# Mutating a minibinder against a Streptomyces methyltransferase

A tyrosine on a helix near the N terminus is the landmark of this site on demethylrebeccamycin-D-glucose O-methyltransferase from Streptomyces. All structures and effects on binding here come from a model's prediction and scoring of the interface, not from measurement.

Target: MGISGEAYDRLSGRLLSGIYRRAADDVCRAPQGALVLDIGTGPGRLLLDIARRRPDLRPHGVDVSASMTERARHNMRQHGHGHRVTIHLAEADAVPLPDACADVVVSTLSMHHWTDVPEAVTEMTRVLRPGGRIVIHDFRATSDEPLNRTVAARPEFAGRTVRRTLVTGTPWIPLPLFARMTVERA

Starting binder: DDELADLVSAAVPLVFFDDDFDYDDPDEEEVELIEALIEFLDNGPDGEPIDKLKKAAKKVLKR

Backbone model:
């Protein structure tokens, strides 16, 4: 009772492409020359869009999967972005970037896979500069409680709370399957 | 339809973003969800595809 890889890929593209476009729109509002970190970058779909739309940005991606990071690097080279986009094989809770270097930390359809959301959010906070922001898109049914709890406990957010908005992935399908979760570091 | 959005958003990650998903050997509930999603996307949100998708999502969540 197998399903072809082509059918699976087509379905996931139809269902998910709009949410990646929403994420790219958020990132592309970043300041000139901003460093952008994509946690759970997979094959680099978001990073490709960012690199194409904003040549001045400094995109980084992190993923735990060696096969995904190799595929992401291949995709960057195939589209001429191999020197601009840096792909890291790493856990979300151990990002190989310095403190306070990122203007935007983004994660799209990834948080529901994280083993330890509080530790990952803590690491995202470490790399995020003051005035920077976290933007997470995931399925609306994904629990945001560990994210909210961690943000509430960290002084870097100065009592700010995560803003959560239900969003559609595809504008012509009025089914808000996703949540957009944002917070700014003080 | 909030019930549909909740059910689909809970069930889809168990199939599409499971690190161990094997599309060469998906179980019956996974196949049903994938087929119901394709029908829903092809035909839009009219009546019967919604009910079929809700039922399929519930089966994935119960397994």
């Amino acid at each position: 009772m197998g399903i072809s890889g082509e059918a699976y890929d087509r379905l996931s593209g139809r269902l998910l492409s709009g949410i990646y476009r929403r994420a790219a729109d958020d990132v592309c509002r970043a300041p000139q020359g901003a460093l952008v970190l994509d946690i759970g970058t997979g094959p680099g779909r978001l990073l490709l869009d960012i690199a194409r739309r904003r040549p001045d940005l400094r995109p980084h991606g992190v993923d735990v999967s060696a096969s995904m990071t190799e595929r992401a690097r291949h995709n960057m080279r195939q589209h001429g972005h191999g020197h601009r986009v840096t792909i890291h094989l790493a856990e979300a809770d151990a990002v190989p970037l310095p403190d306070a270097c990122a203007d935007v930390v983004v994660s799209t359809l990834s948080m529901h896979h994280w083993t330890d959301v509080p530790e990952a959010v803590t690491e995202m906070t470490r790399v995020l500069r003051p005035g920077g922001r976290i933007v997470i898109h995931d399925f609306r049914a994904t629990s945001d409680e560990p994210l909210n709890r961690t943000v509430a406990a960290r002084p870097e957010f100065a009592g700010r709370t995560v803003r959560r908005t239900l969003v559609t992935g595809t504008p012509w399908i009025p089914l808000p399957l996703f949540a957009r979760m944002t917070v700014e570091r003080a | 339809d909030d019930e549909l959005a909740d059910l689909v958003s809970a069930a889809v990650p168990l199939v599409f973003f499971d690190d161990d998903f094997d599309y060469d050997d998906p179980d019956e509930e996974e196949v049903e969800l994938i087929e119901a999603l394709i029908e829903f996307l092809d035909n839009g949100p009219d009546g019967e595809p919604i009910d079929k998708l809700k039922k399929a999502a519930k089966k994935v969540l119960k397994r």

Mutations are always in the binder, and target residues are labelled as such.

1. F21A trims a loop phenylalanine in the starting design, which the model cannot place reliably on the target. The score is essentially unchanged, and F21 stays. The mutant's position is also uncertain, leaving no contacts to interpret.

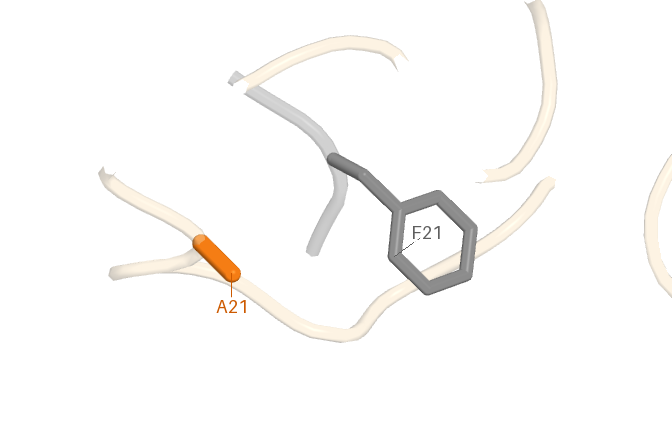
F21A, with the old side chain gray and the new orange; target residues, blue in close-ups, are too distant to appear. In every panel, a dashed line is a polar contact in that particular model; only those that persist from model to model count as bonds in the text.

2. F40Y and L41I alter neighbours in helix 2, neither with assignable contacts. This mutant scores above the start, and both mutations are kept. Y40 now rests against target I173 and L175, and I41 against target W172 and I173. This hydrophobic loop may give the helix a foothold, though either mutation could be responsible.

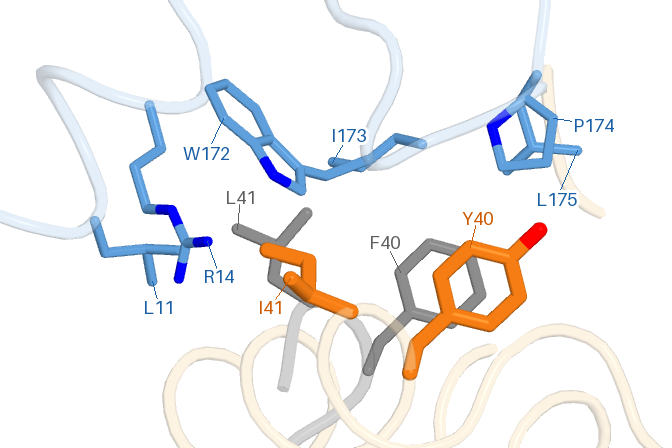
F40Y and L41I beside target W172, I173 and L175.

3. F16L changes a helix 1 residue that touches target Y8, L11, S12 and L15 and hydrogen-bonds to that tyrosine through its backbone. Predicted binding holds level, so F16 remains. Leucine keeps the bond and the packing with target Y8 and L11, suggesting that the ring is dispensable.

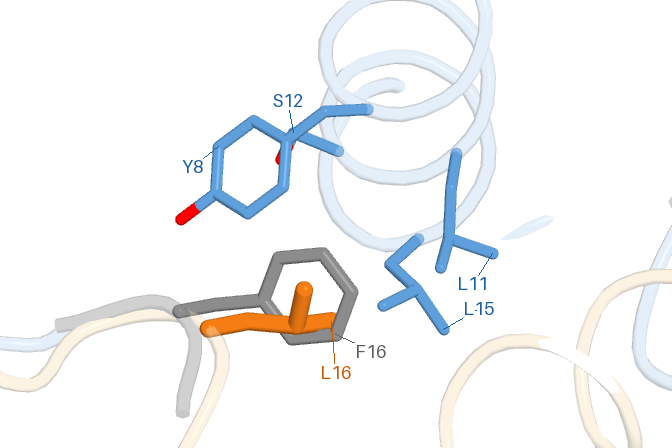
F16L with target Y8, L11, S12 and L15.

4. P13M in helix 1 comes with Y23P and P26A in the following loop; the old residues touch target F139, Y8 and G2, respectively. The modelled interaction gets stronger, and all three carry forward. M13 reaches target H112, F139 and A141, while P23 and A26 form backbone-to-backbone hydrogen bonds with target I3 and G2, respectively. Binder S9 also bonds to the backbone of target R140 and L177. Fuller packing and backbone pairing plausibly both help; alanine offers an amide hydrogen that proline lacks.

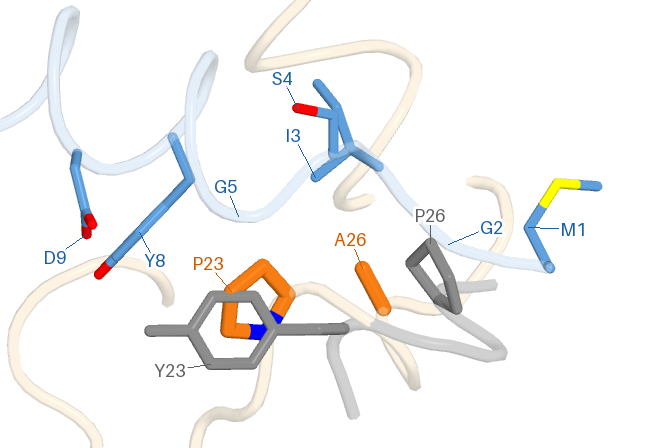
Y23P and P26A alongside target G2, I3, G5 and Y8.

5. A5W, V31F and I41F introduce aromatic rings. A5 in helix 1 lies against target R140 and P176; in helix 2, V31 meets target G2, and I41 target R14, W172 and I173. The mutant scores far below the best design so far and is dropped. It has no dependable docking position. Crowding is possible, but no single ring can be blamed.

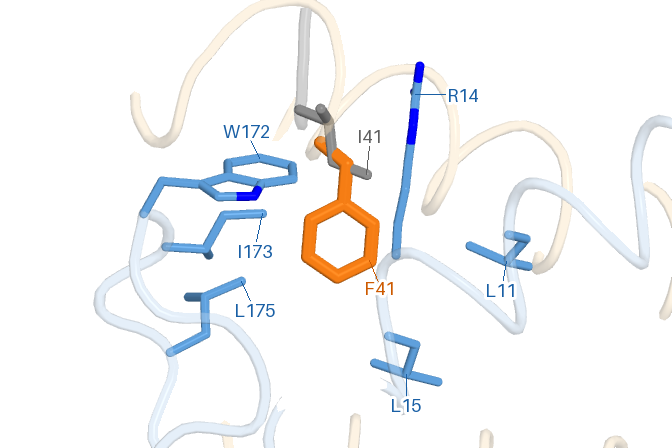
I41F with target R14, W172 and I173.

6. F17M, L37W and Y40V span helices 1 and 2. F17 sits among target L16, L109, H112 and F139, its backbone bonded to target H113. L37 touches target L11, and Y40 target I173 and P174. The set is predicted to weaken binding greatly and is discarded. The model can no longer settle the binder, perhaps because two interface rings vanish while a bulky one appears elsewhere.

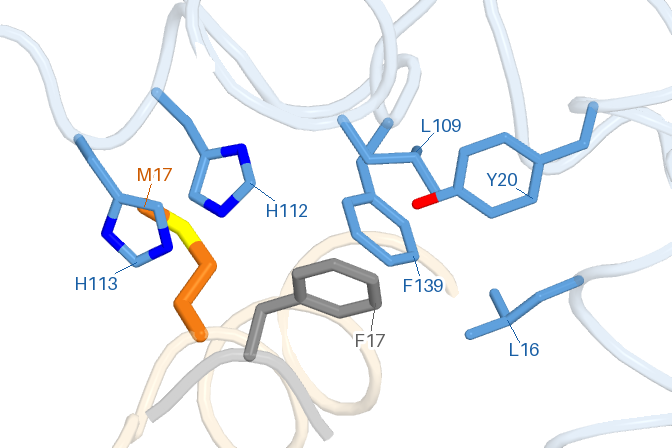
F17M overlaid on the earlier pose, near target L16, L109, H112 and F139.

7. D27E lengthens a loop residue that grazes target M1, while V31M and L37F enlarge residues touching target G2 and L11, respectively. By the score, the mutant is inferior and is not kept. F37 adds target I173 and L177, but binder A26 loses its bond to target G2, and binder I34 leaves target L11. The added bulk may disturb the neighbouring fit.

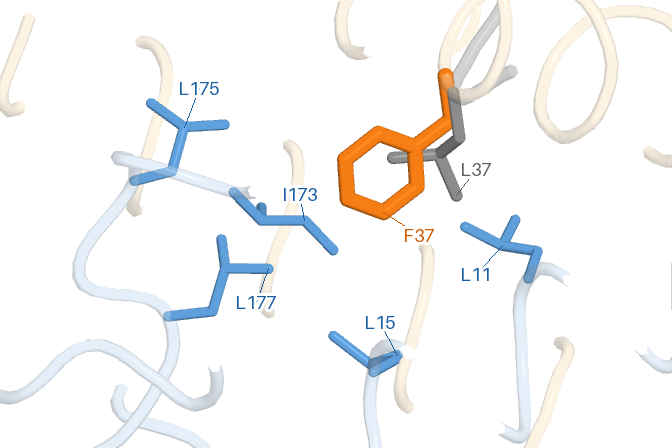
L37F among target L11, I173 and L177.

8. I34F replaces a helix 2 isoleucine lying against target I3 and L11. It is predicted to strengthen binding and is adopted. The ring keeps both partners and adds target A7 and Y8, although binder F16 gives up some packing. As the only mutation, it earns the credit, probably because a broad ring covers this nonpolar patch more fully.

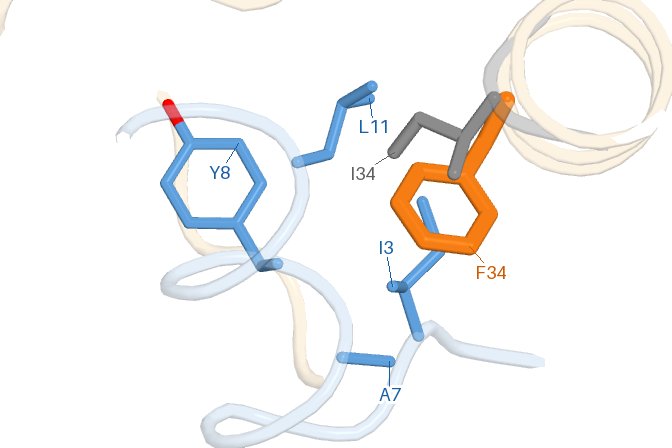
I34F against target I3, A7, Y8 and L11.

9. L7V shortens a helix 1 residue with no persistent target partner, and D24K reverses a loop charge at the fringe of target M1, G2 and I3. The score hardly moves, and neither is retained. V7 and K24 remain just as peripheral, which likely explains the indifference.

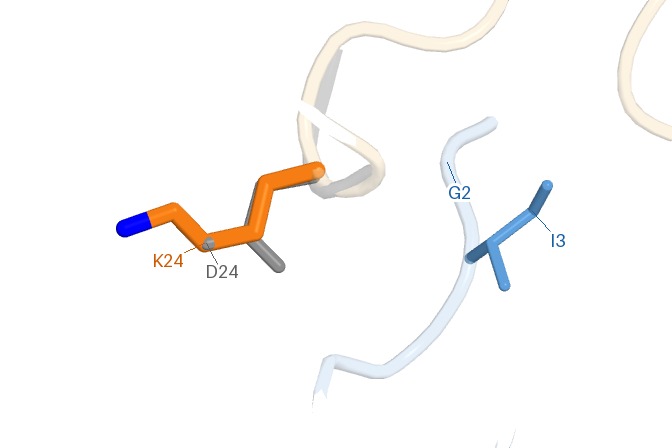
D24K near target G2 and I3.

10. D2Y and D19N remove negative charges: D2 in helix 1 forms a salt bridge with target R140, while loop residue D19 only brushes target H113. The modelled interaction gets weaker, so both aspartates stay. Y2 finds no lasting partner, and N19 remains marginal. The lost salt bridge is the likelier cause, though it is not tested alone.

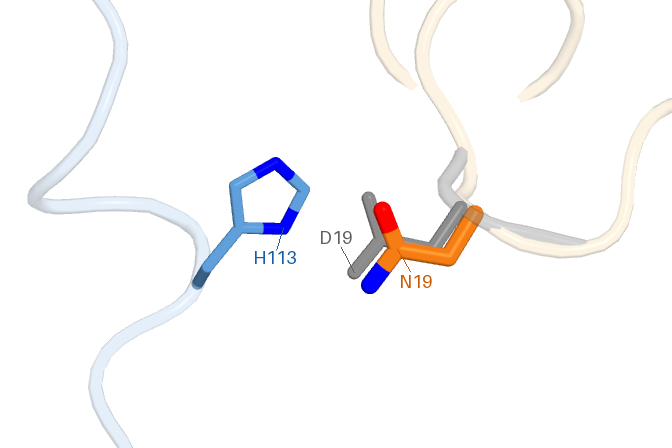
D19N beside target H113.

11. F16K, A26I and I38A come together. F16 packs against and bonds to target Y8; A26 bonds to target G2 and touches it and I3; I38 meets target L11. This mutant scores below the best design so far and is set aside. K16 and A38 make only glancing contact, I26 touches target M1 and I3 without the backbone bond, and binder P23 loses its own bond too. A loosened hold on the target's N-terminal segment probably matters.

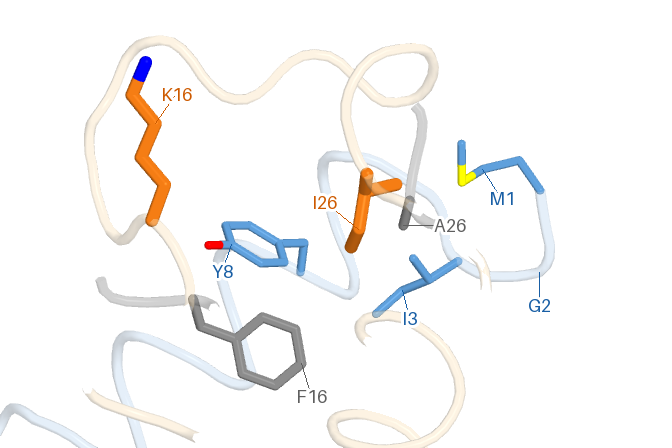
A26I and F16K with target M1, G2, I3 and Y8.

12. P23I and A26Q replace the residues paired with the backbone of target I3 and G2, and F34V removes the ring covering target I3, A7, Y8 and L11. Predicted binding weakens, and none is kept. I23 touches only target Y8, and V34 only target I3 and L11. Q26 hydrogen-bonds to the backbone of target I3, apparently too little compensation for the lost pairing and packing.

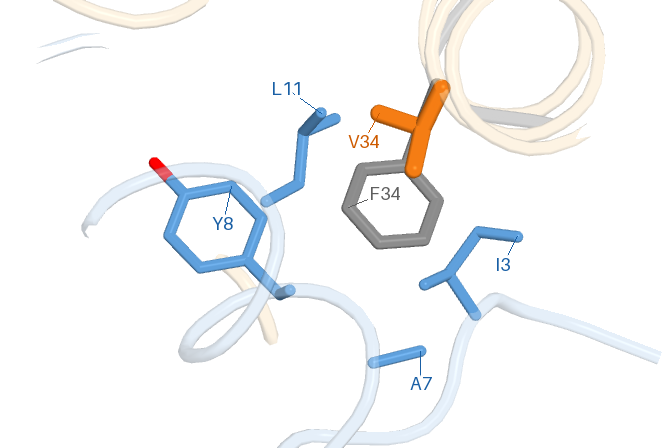
F34V with target I3, A7, Y8 and L11.

13. F16L and D24K return with I50T in helix 3. F16 packs against and bonds to target Y8, D24 skims the target's N terminus, and I50 has no regular partner. The combination is superior by the score and carries forward. L16 keeps just the backbone bond, K24 stays peripheral, and T50 is unengaged. Binder F17 gains target Y8 and S12, while binder I38 and Y40 lose packing. The contacts offer no clear explanation, and earlier mutants containing F16L or D24K were neutral.

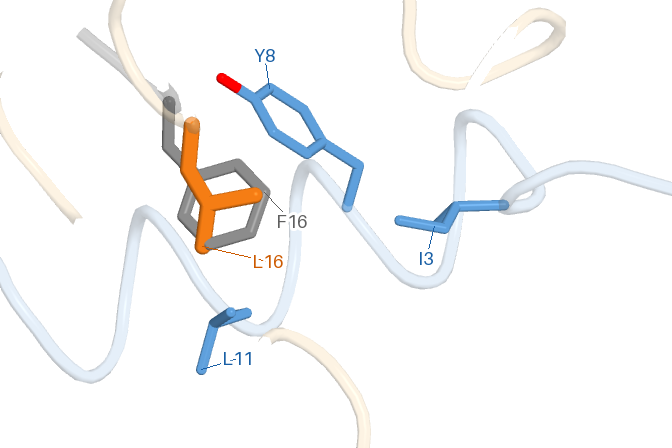
F16L near target I3, Y8 and L11.

14. A10R in helix 1 and I38E in helix 2 add charges where the old residues lightly touch target A141 and L11, respectively; D20S changes an unengaged loop residue. The mutant ties with the best design so far and is left behind. R10 settles against target A141, E38 grazes target R10 and L11, and S20 stays free. Binder D6 loses its salt bridge to target R140, possibly cancelling any gain.

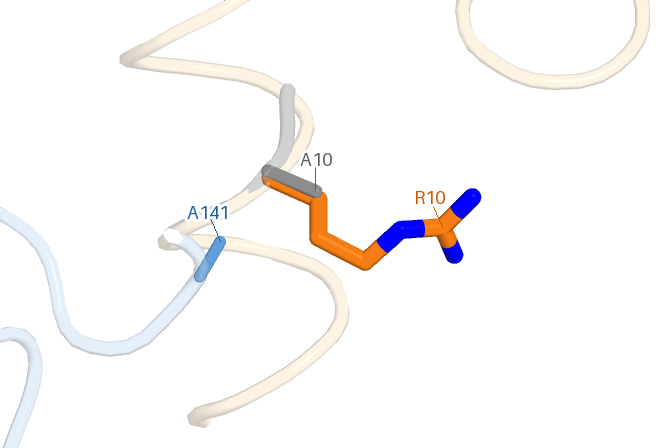
A10R beside target A141.

15. I38E reappears with I41Y, P49I and D51K. I38 brushes target L11, I41 contacts target R14, L15 and I173, and P49 and D51 in helix 3 make no sustained contact. The modelled interaction gets stronger, and all four are kept. E38 leans on target L11, Y41 keeps its predecessor's partners, and binder Y40 regains target I173. Tyrosine may fill its place better, but I49 and K51, still off the interface, could contribute through the fold.

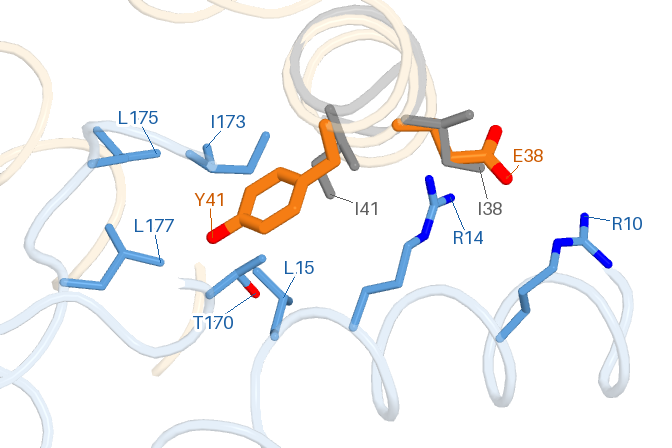
I41Y and I38E with target R10, R14, L15 and I173.

16. P23L replaces the proline that bonds to target I3 and touches it and Y8, while E28F changes a helix 2 residue just reaching target M1. The mutant is far inferior by the score and is rejected. L23 retains only target Y8, F28 has no stable partner, and binder S9 and L16 lose hydrogen bonds to target A141 and Y8, respectively. Proline's rigidity may shape the loop for backbone pairing, although it is never mutated alone.

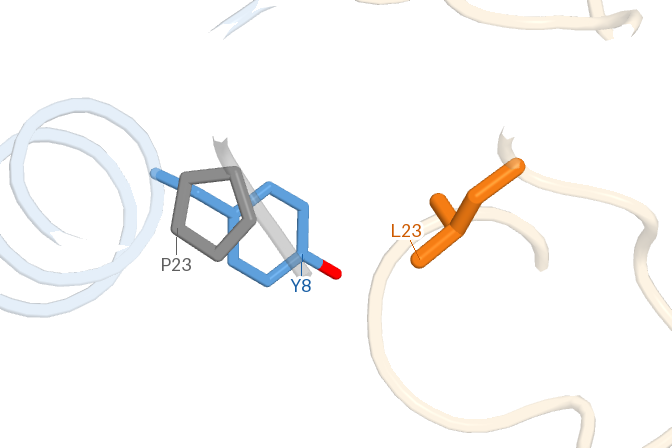
P23L and target Y8, with the old binder superimposed on the new pose.

The best design overall is mutant 15, which scores far above the start and has a confidently predicted interface. It carries P13M, F16L, Y23P, D24K, P26A, I34F, I38E, F40Y, L41Y, P49I, I50T and D51K.

Final binder: DDELADLVSAAVMLVLFDDDFDPKDADEEEVELFEALEEYYDNGPDGEITKKLKKAAKKVLKR

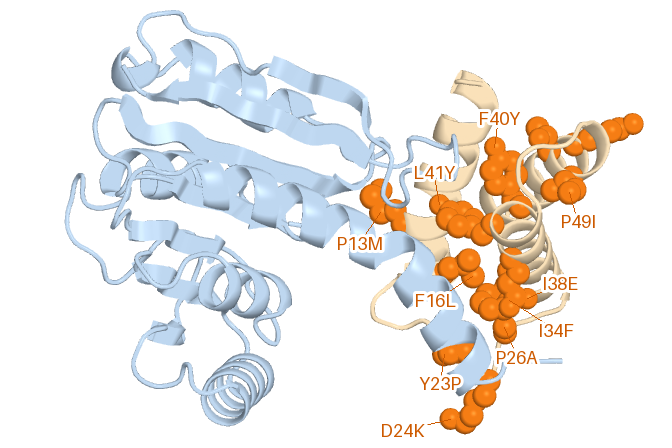
The final complex, with the target pale blue, the binder pale orange and side chains that differ from the start as orange spheres.

The predictions favor a binder that pairs with the target's N-terminal backbone and covers the adjoining hydrophobic surface. Proline at binder position 23 and a small residue at 26 suit that pairing. Phenylalanine at 34, over target I3, A7, Y8 and L11, is the only gain traced to a single mutation.

In helix 1, they favor large nonpolar side chains, M13 and F17, around target F139, and either leucine or phenylalanine at 16. Binder S9 supplies hydrogen bonds to the target backbone, and acidic D2 and D6 meet target R140. In helix 2, L37, Y40 and Y41 together cover target L11, L15, I173 and L175, while binder D42 pairs with target R14.

The changes to avoid, all inferred from combined mutations, are removing the acid at 2, putting a charge at 16, replacing P23 or enlarging A26, stripping the rings from 17, 34 or 40, and adding bulk at 5, 31 or 37.